# Swapping interface residues in a nanobody against a STAS/SEC14 domain protein

The surface this nanobody covers is mostly helical, with loops at its edge, and mixes nonpolar side chains with polar and charged ones. It belongs to a STAS/SEC14 domain-containing protein from Hymenobacter. All structures and binding effects described here are computed predictions rather than measurements.

Target sequence: MVQRTLNSDPYLTLTYDPDHDWLYADWHGQVDSEDVMTGSVNLLNALRRAQCAKVLNNNTNLSGLWADAAIWGAEELLPKLYEAGCRYFAWVYSPETYSRLSTEIIIEHTRAGIVIRTFDDLDAAGTWLDQVQPAPQFEAHTQA

Starting nanobody: EVQLVESGGGLVQAGGSLRLSCVASGISIKHSLMAWYRQPPGNERDWVATIILKYTRYADSVKGRFTVSRDNAKNTLYLQMNSLEPEDTATYYCWDQFNDIWGQGTLVTVSS

Backbone model:
């Protein structure tokens, strides 16, 4: 049972939350595009292991310019996340200007079928993510 | 069929050069996070170099001597190894971290 950290990157902590059934990605520190691409591949592999449909992506402590990673993320990473089972992705913005701009690039270029919502507040992101995927309807299916 | 096949290993004297190749089939490596690792005899697998897009990184032990590169038209990853030392003796592996696929390795032996 993974209870704390799924990776060992200095700029990214990945945690599976079994109570909410989501992957929590907590980015921190000053990063460049290579750091973001490397961490994003670790996120993808963590999602493959967790087999959950939800990602809570927290950039509130992240700074740095990673525009090349943003384009790559939209075109290459997001389709792979969708293939791995991701359906909902809550994105909490960094307050730092260049990191916010990099996130906007992903939003403008995305073509994956993942529902992505952006937030300035982690609690709001978690609340939305908790509400967007209904439980399987096996009891209702039994006698409807 | 997805696979990575390394080649170019062999016996070389200290101070010499080798170029390793990693040919990918069944997948494109153009946008992948690709890495070279090496496993010295009787030791753990150690990171050597990473490439994604135009960005490269190197282990301190190989900086200035090794260069990783990619030919997208040939779907091939390269490792140019110069100024080889006996401690560079290892089996070298390529890893597509994006698709999580390893090659089978190619042996490099550097003699004094």
């Amino acid at each position: 049972m993974v209870q704390r950290t799924l990776n060992s990157d200095p700029y990214l902590t990945l945690t599976y939350d079994p109570d909410h059934d989501w992957l929590y990605a907590d980015w921190h520190g000053q990063v460049d595009s290579e750091d973001v691409m490397t961490g994003s591949v670790n996120l993808l592999n963590a999602l493959r292991r967790a087999q959950c449909a939800k990602v809570l992506n927290n950039n509130t402590n992240l700074s740095g310019l990673w525009a090349d990673a943003a384009i790559w993320g939209a075109e290459e990473l997001l389709p792979k996340l969708y293939e791995a089972g991701c359906r909902y992705f809550a994105w909490v913005y960094s307050p730092e200007t260049y990191s916010r701009l990099s996130t906007e690039i992903i939003i403008e270029h995305t073509r994956a079928g993942i529902v992505i919502r952006t937030f300035d507040d982690l609690d709001a992101a978690g609340t939305w993510l908790d509400q967007v995927q209904p439980a399987p309807q096996f009891e209702a299916h039994t006698q409807a | 069929e997805v696979q990575l096949v390394e080649s170019g290993g062999g016996l070389v004297q200290a101070g010499g050069s080798l170029r390793l190749s990693c040919v990918a089939s069944g997948i494109s490596i153009k946008h992948s996070l690709m890495a070279w690792y090496r496993q010295p005899p009787g030791n753990e697998r150690d990171w050597v170099a990473t490439i994604i897009l135009k960005y490269t990184r190197y282990a301190d032990s190989v900086k200035g001597r090794f260069t990783v590169s990619r030919d997208n038209a040939k779907n091939t990853l390269y490792l140019q190894m110069n100024s080889l030392e006996p401690e560079d003796t290892a089996t070298y592996y390529c890893w597509d971290q994006f698709n999580d696929i390893w090659g089978q390795g190619t042996l490099v032996t550097v003699s004094s």

Numbering runs sequentially along each chain, without an antibody scheme. At the start, the binder's first recognition loop, CDR1, meets target T38, V41, W72 and E76. CDR2 sits around target E34 and M37, while CDR3 reaches target N45, R48, W72 and K80. Each mutant is built from, and compared with, the parent sequence, meaning the best design so far.

Mutant 1. The binder is changed by F98L, and a large enhancement of binding is predicted. In CDR3, the phenylalanine lies against target L44, W72, E76, L77 and K80. Leucine keeps only the packing with W72 and K80, along with a backbone hydrogen bond to target R48. A smaller nonpolar side chain may fit more comfortably, but the contacts alone do not explain the gain. This mutant becomes the parent sequence.

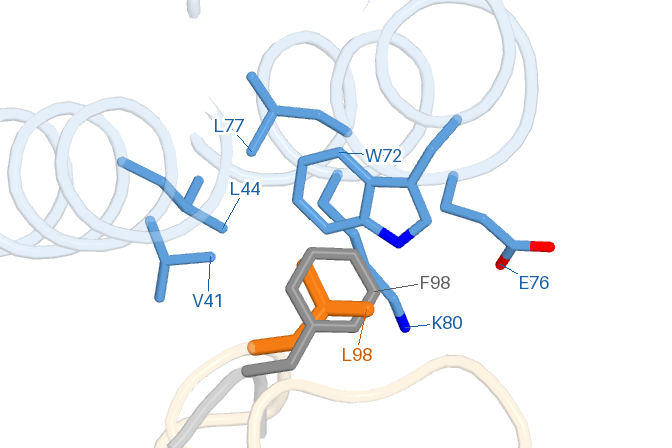
F98L beside target L44, W72 and K80, with the old side chain gray, the new one orange and target residues blue. Each close-up shows one of several predicted models, with close polar atoms joined by dashes; the text goes by what most predictions agree on, which may be fewer bonds.

Mutant 2. For H31R/R57L/L98R, the predicted outcome is a large loss of affinity. No reliable bound structure emerges, so only the old contacts can guide us. Binder H31 hydrogen-bonds to target E76, and binder R57 forms salt bridges with target D32, E34 and D35. Leucine cannot pair with those acids, while arginine at binder position 98 would bring positive charge near target K80. Either could hurt, and the swaps are discarded.

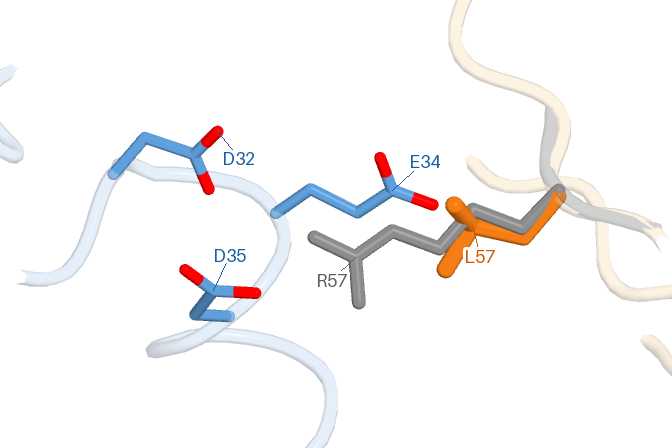
R57L laid onto the parent pose, with target D32, E34 and D35.

Mutant 3. Modelling I52R gives greatly impaired binding to the target. Binder I52, in CDR2, rests against target M37 and W72, both good partners for a hydrocarbon side chain. The mutant cannot be placed with confidence, plausibly because arginine is long and its charge is costly to bury. Isoleucine stays.

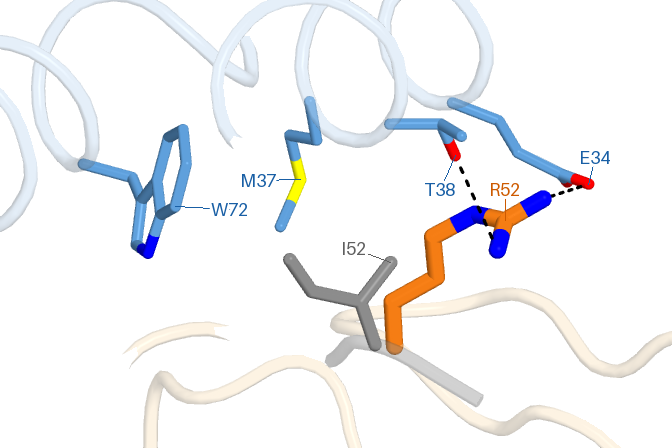
I52R with target E34, M37, T38 and W72.

Mutant 4. The swaps Y55N/T56V/L98F bring a severe predicted impairment. Binder Y55 lies against target E34 and M37 and hydrogen-bonds to target D68, a span that asparagine is probably too short to cover. Binder T56 only grazes target E34. The new pose is uncertain, and because L98F undoes the earlier gain, the CDR2 swaps cannot be judged separately. None is kept.

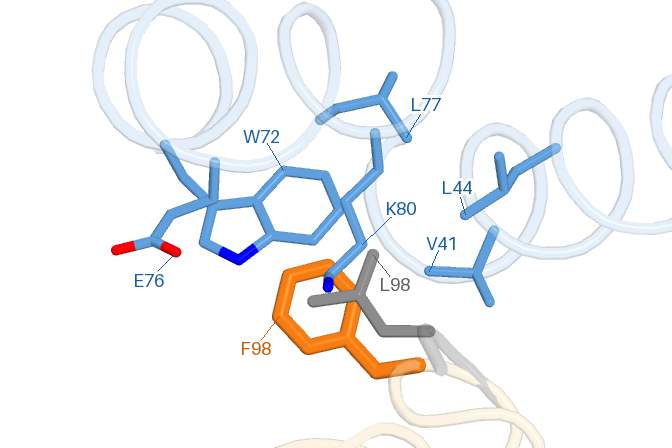
L98F among target V41, L44, W72 and K80.

Mutant 5. With I52L/R57I/L98F, the expected outcome is a steep drop in affinity. The swaps reshape the side chain facing target M37 and W72, remove the charge that pairs with target D32, E34 and D35, and restore the less favored phenylalanine. There is no dependable structure, and any of these could contribute. The parent sequence stands.

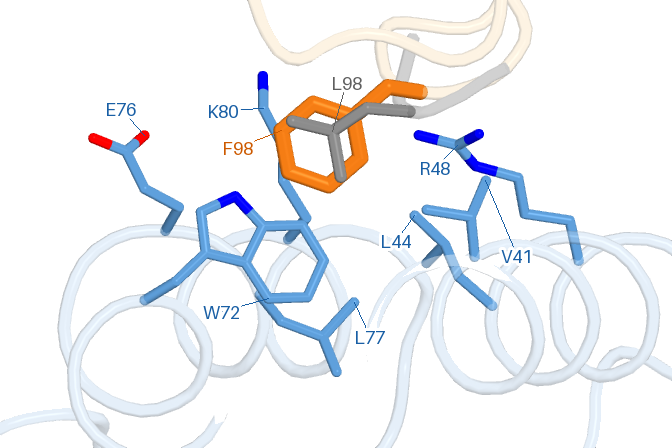
L98F with target L44, R48, W72 and K80.

Mutant 6. For I52L alone, the model returns much weaker binding. Leucine matches isoleucine in size and is similarly nonpolar, but it branches one carbon farther from the backbone. Even this change leaves no convincing pose. Together with I52R, it suggests that shape matters, either for the fit against target M37 and W72 or for the conformation of CDR2 itself. The swap is dropped.

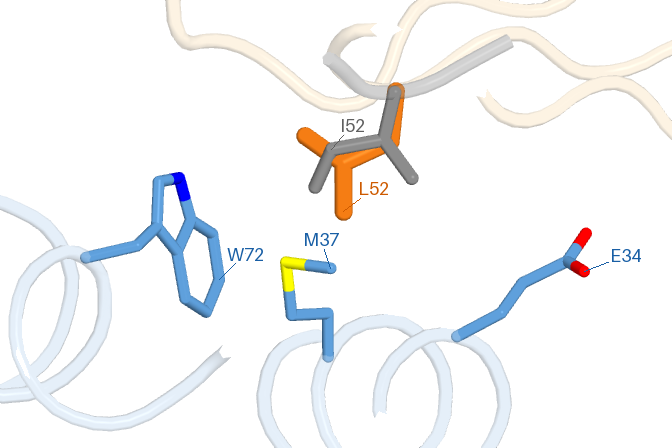
I52L beside target E34, M37 and W72.

Mutant 7. The binder is changed by L53S/N99Y/D100K, and predicted binding suffers badly. In the parent sequence, L53 touches target M37, N99 hydrogen-bonds to target K80, and D100 skims target N45 and R48. Serine offers less nonpolar surface, tyrosine is much bulkier than asparagine, and lysine could repel R48. Without a trustworthy pose these explanations remain guesses, and all three swaps are set aside.

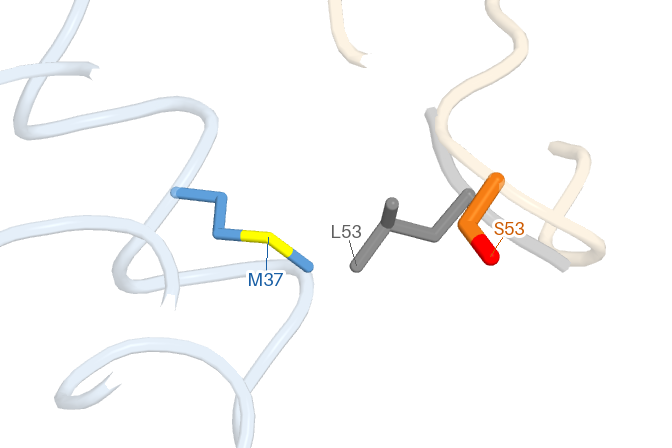
L53S superimposed on the parent pose, next to target M37.

Mutant 8. For Y55W/R57N/L98I, the predicted outcome is a large loss of affinity. Tryptophan lacks the tyrosine hydroxyl that can bond to target D68, and asparagine cannot replace the salt bridges to target D32, E34 and D35. Isoleucine also alters the branching next to target W72 and K80. The complex is unresolved, so the cause stays open and the parent sequence is unchanged.

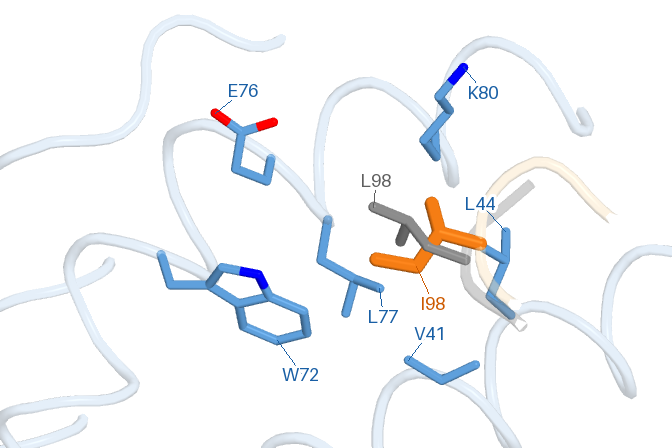
L98I with target V41, L44, W72 and K80.

Mutant 9. Modelling Y55H/T56R/D100L gives impaired binding. Histidine at binder position 55 keeps contact with target E34 but loses target M37 and the hydrogen bond to D68. Binder R56, like the threonine before it, hardly reaches target E34. Binder L100 gains packing against target N45 and R48, which apparently does not make up for what is lost. The mutant is not retained.

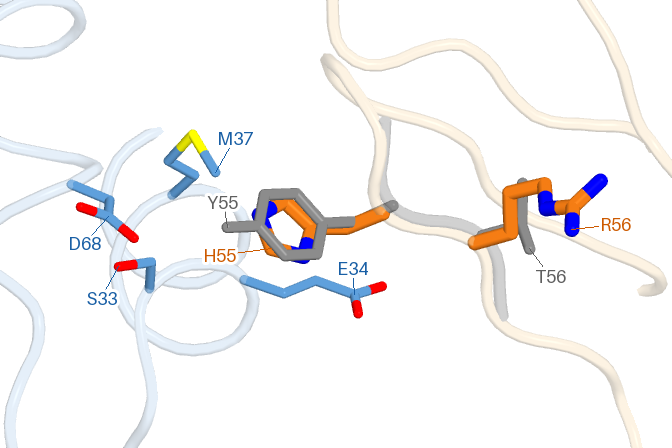
Y55H/T56R with target S33, E34, M37 and D68.

Mutant 10. The swaps I52R/Y55G/N99L lead to a major computed impairment, with no settled pose. Glycine removes the ring that lies on target E34 and M37, and the leucine side chain cannot hydrogen-bond to target K80. Since I52R is already very unfavorable alone, we learn little about its companions. The parent sequence remains.

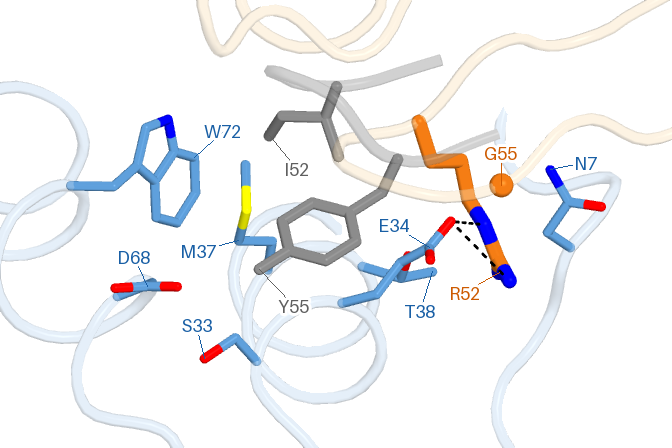
I52R/Y55G with target E34, M37, D68 and W72.

Mutant 11. With H31Y/K54D/L98F, the expected outcome is lower affinity. Binder Y31 keeps the backbone hydrogen bond to target W72 and the packing against E76, but loses histidine's hydrogen bond to that glutamate. Binder D54 finds no steady partner, where lysine brushed target D68. Binder F98 regains its wider contacts, including target L44 and L77, yet mutant 1 shows that these need not be an advantage. Nothing carries forward.

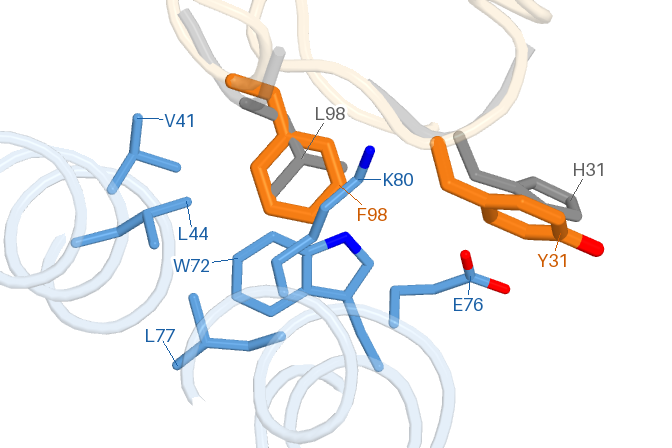
H31Y/L98F with target L44, W72, E76 and K80.

Mutant 12. For H31Y/K54R/L98I, the model returns greatly weakened binding. Binder R54 gains a salt bridge to target D68, and binder I98 adds target V41 to leucine's contacts, while Y31 again lacks the hydrogen bond to target E76. These contacts do not account for so large a decline, a reminder that added interactions can accompany a poorer prediction. The parent sequence is kept.

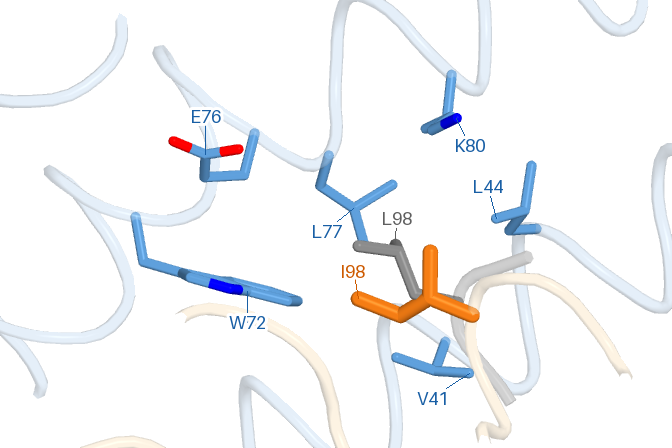
L98I beside target V41, W72, E76 and K80.

Mutant 13. The binder is changed by L53F/Y55Q/Q97M, and enhanced binding is predicted. Binder F53 covers target E34 as well as M37. Binder Q55 gives up target M37 and D68 but hydrogen-bonds to D35 and T38, with a backbone hydrogen bond to E34. Its amide can both donate and accept, which suits these polar partners. Binder M97 keeps the backbone bond to target N45 and adds one to R48. The pose also shifts: binder R57 trades target E34 for D9, binder W95 meets target N45, and binder I52 leaves target W72. No single swap can claim the gain, and all three enter the parent sequence.

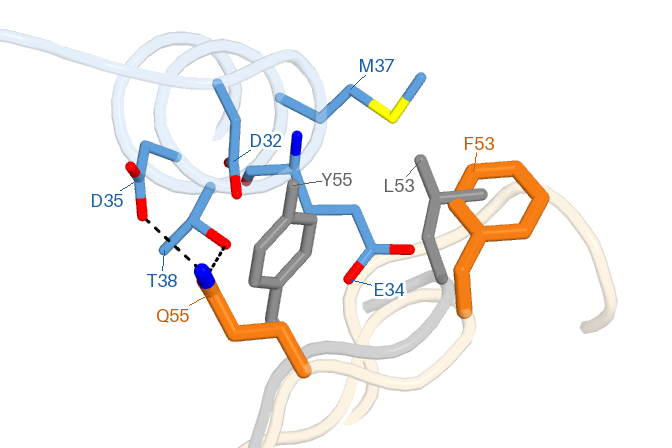
L53F/Y55Q with target E34, D35, M37 and T38, the old binder laid onto the new pose.

Mutant 14. For L33V, the predicted outcome is a loss of affinity. Binder L33, in CDR1, spans target T38 and V41, about a helical turn apart, whereas the shorter valine reaches only V41. Binder M97 picks up target V41, but the hydrogen bonds from binder H31 to target E76 and from binder Q55 to target T38 disappear. Leucine's length seems to help seat its neighbors, and it stays.

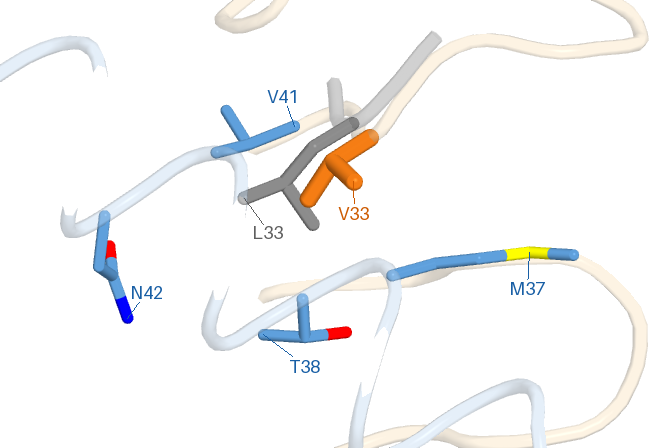
L33V with target M37, T38, V41 and N42.

Mutant 15. Modelling H31Y/Q55Y/M97P gives severely impaired binding and no reliable placement. The swaps remove the histidine that bonds to target E76 and the glutamine that bonds to target D35 and T38. Proline restricts the backbone and has no amide hydrogen, so it could also upset the backbone bonds to target N45 and R48. The mutant is discarded.

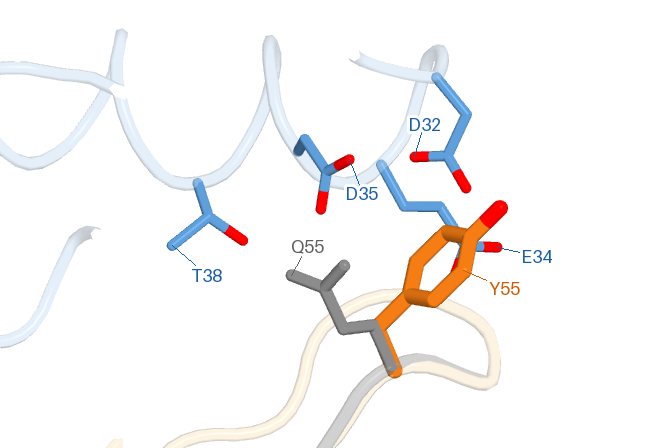
Q55Y laid onto the parent pose, with target D32, E34, D35 and T38.

Mutant 16. The swaps K54N/M97W/N99D bring a large predicted impairment. Binder K54 makes only glancing contact with target E34, so little is obviously lost there. Tryptophan might crowd CDR3 where it bonds to target N45 and R48. Aspartate looks like a reasonable partner for target K80, but with the pose uncertain and other swaps present, that idea goes untested. The parent sequence holds.

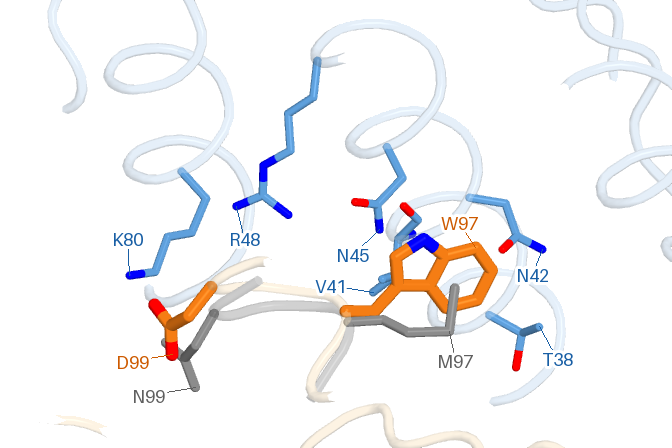
M97W/N99D overlaid on the parent pose, with target V41, N45, R48 and K80.

Mutant 17. With L33N/I52L/W95D, the expected outcome is a sharp fall in affinity. Polar groups replace the leucine lying on target T38 and V41 and the tryptophan lying on target N45, probably sacrificing packing. No credible pose is found, and I52L, beside target M37, was already very unfavorable alone in the earlier parent sequence. None of the swaps is adopted.

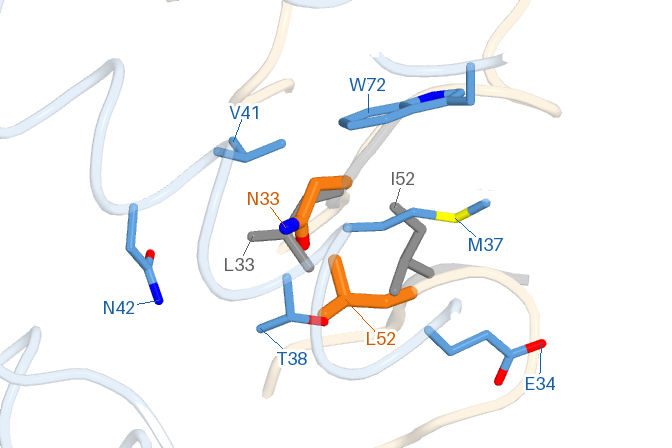
L33N/I52L placed on the parent pose, with target M37, T38, V41 and W72.

Mutant 18. For H31R/K54R/M97Q, the model returns greatly improved binding. Binder R31 keeps the backbone bond to target W72 and forms salt bridges with E75 and E76. Binder R54 engages target E34 through a salt bridge and a backbone hydrogen bond, where lysine scarcely reached. Glutamine returns to binder position 97 with the backbone bonds to target N45 and R48 intact. Better charge pairing is a likely explanation, though no swap is isolated. Both arginines also appear in unsuccessful mutants, 2 and 12, so the surrounding sequence appears to matter. All three swaps are kept.

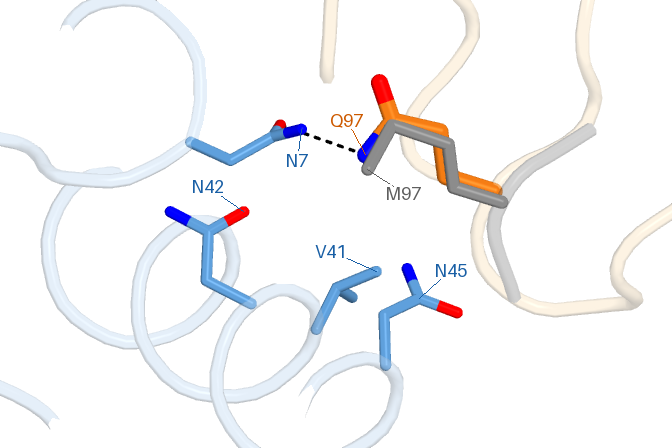
M97Q with target N7, V41, N42 and N45.

The best design overall is mutant 18, which differs from the start by H31R/L53F/K54R/Y55Q/F98L. It is predicted to bind far better than the starting nanobody, and its interface is modelled with confidence.

Final sequence: EVQLVESGGGLVQAGGSLRLSCVASGISIKRSLMAWYRQPPGNERDWVATIIFRQTRYADSVKGRFTVSRDNAKNTLYLQMNSLEPEDTATYYCWDQLNDIWGQGTLVTVSS

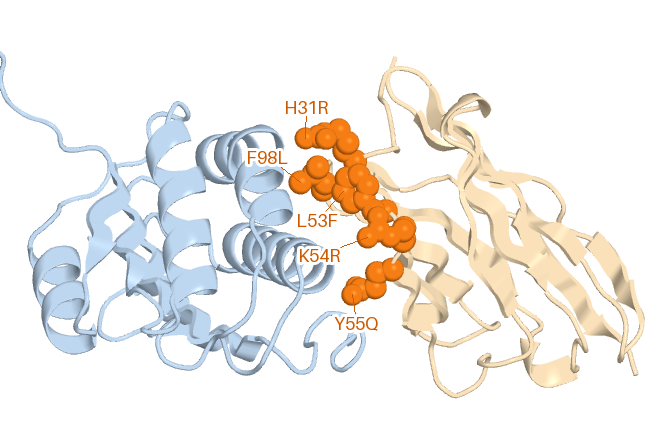
The whole final complex, with the target pale blue, the binder pale orange and side chains that differ from the start as orange spheres.

Against this target, the predictions favor a closely fitted nonpolar center. Binder L33 covers target T38 and V41, binder I52 meets target M37, and binder L98 lies against target W72 and K80. These preferences are the best supported because single swaps test them: leucine over valine at 33, isoleucine over leucine or arginine at 52, and leucine over phenylalanine at 98. In the final model, binder F53 extends the packing across target E34, M37 and W72, binder W95 rests on target N45, and framework Y37 and W47 meet target L6.

Around that center, the predictions favor positive charge facing the target's acids, although this evidence comes from combined swaps. Binder R31 pairs with target E75 and E76, R54 with target E34, and R57 with target D9 and D35. Amides suit binder position 55, facing target D35 and T38, and position 99, facing target K80, while binder positions 97 and 98 make backbone bonds in the region of target N45 and R48. The changes to avoid are reshaping the nonpolar center or putting charge into it and, less certainly, removing binder R57 or placing proline or tryptophan at position 97.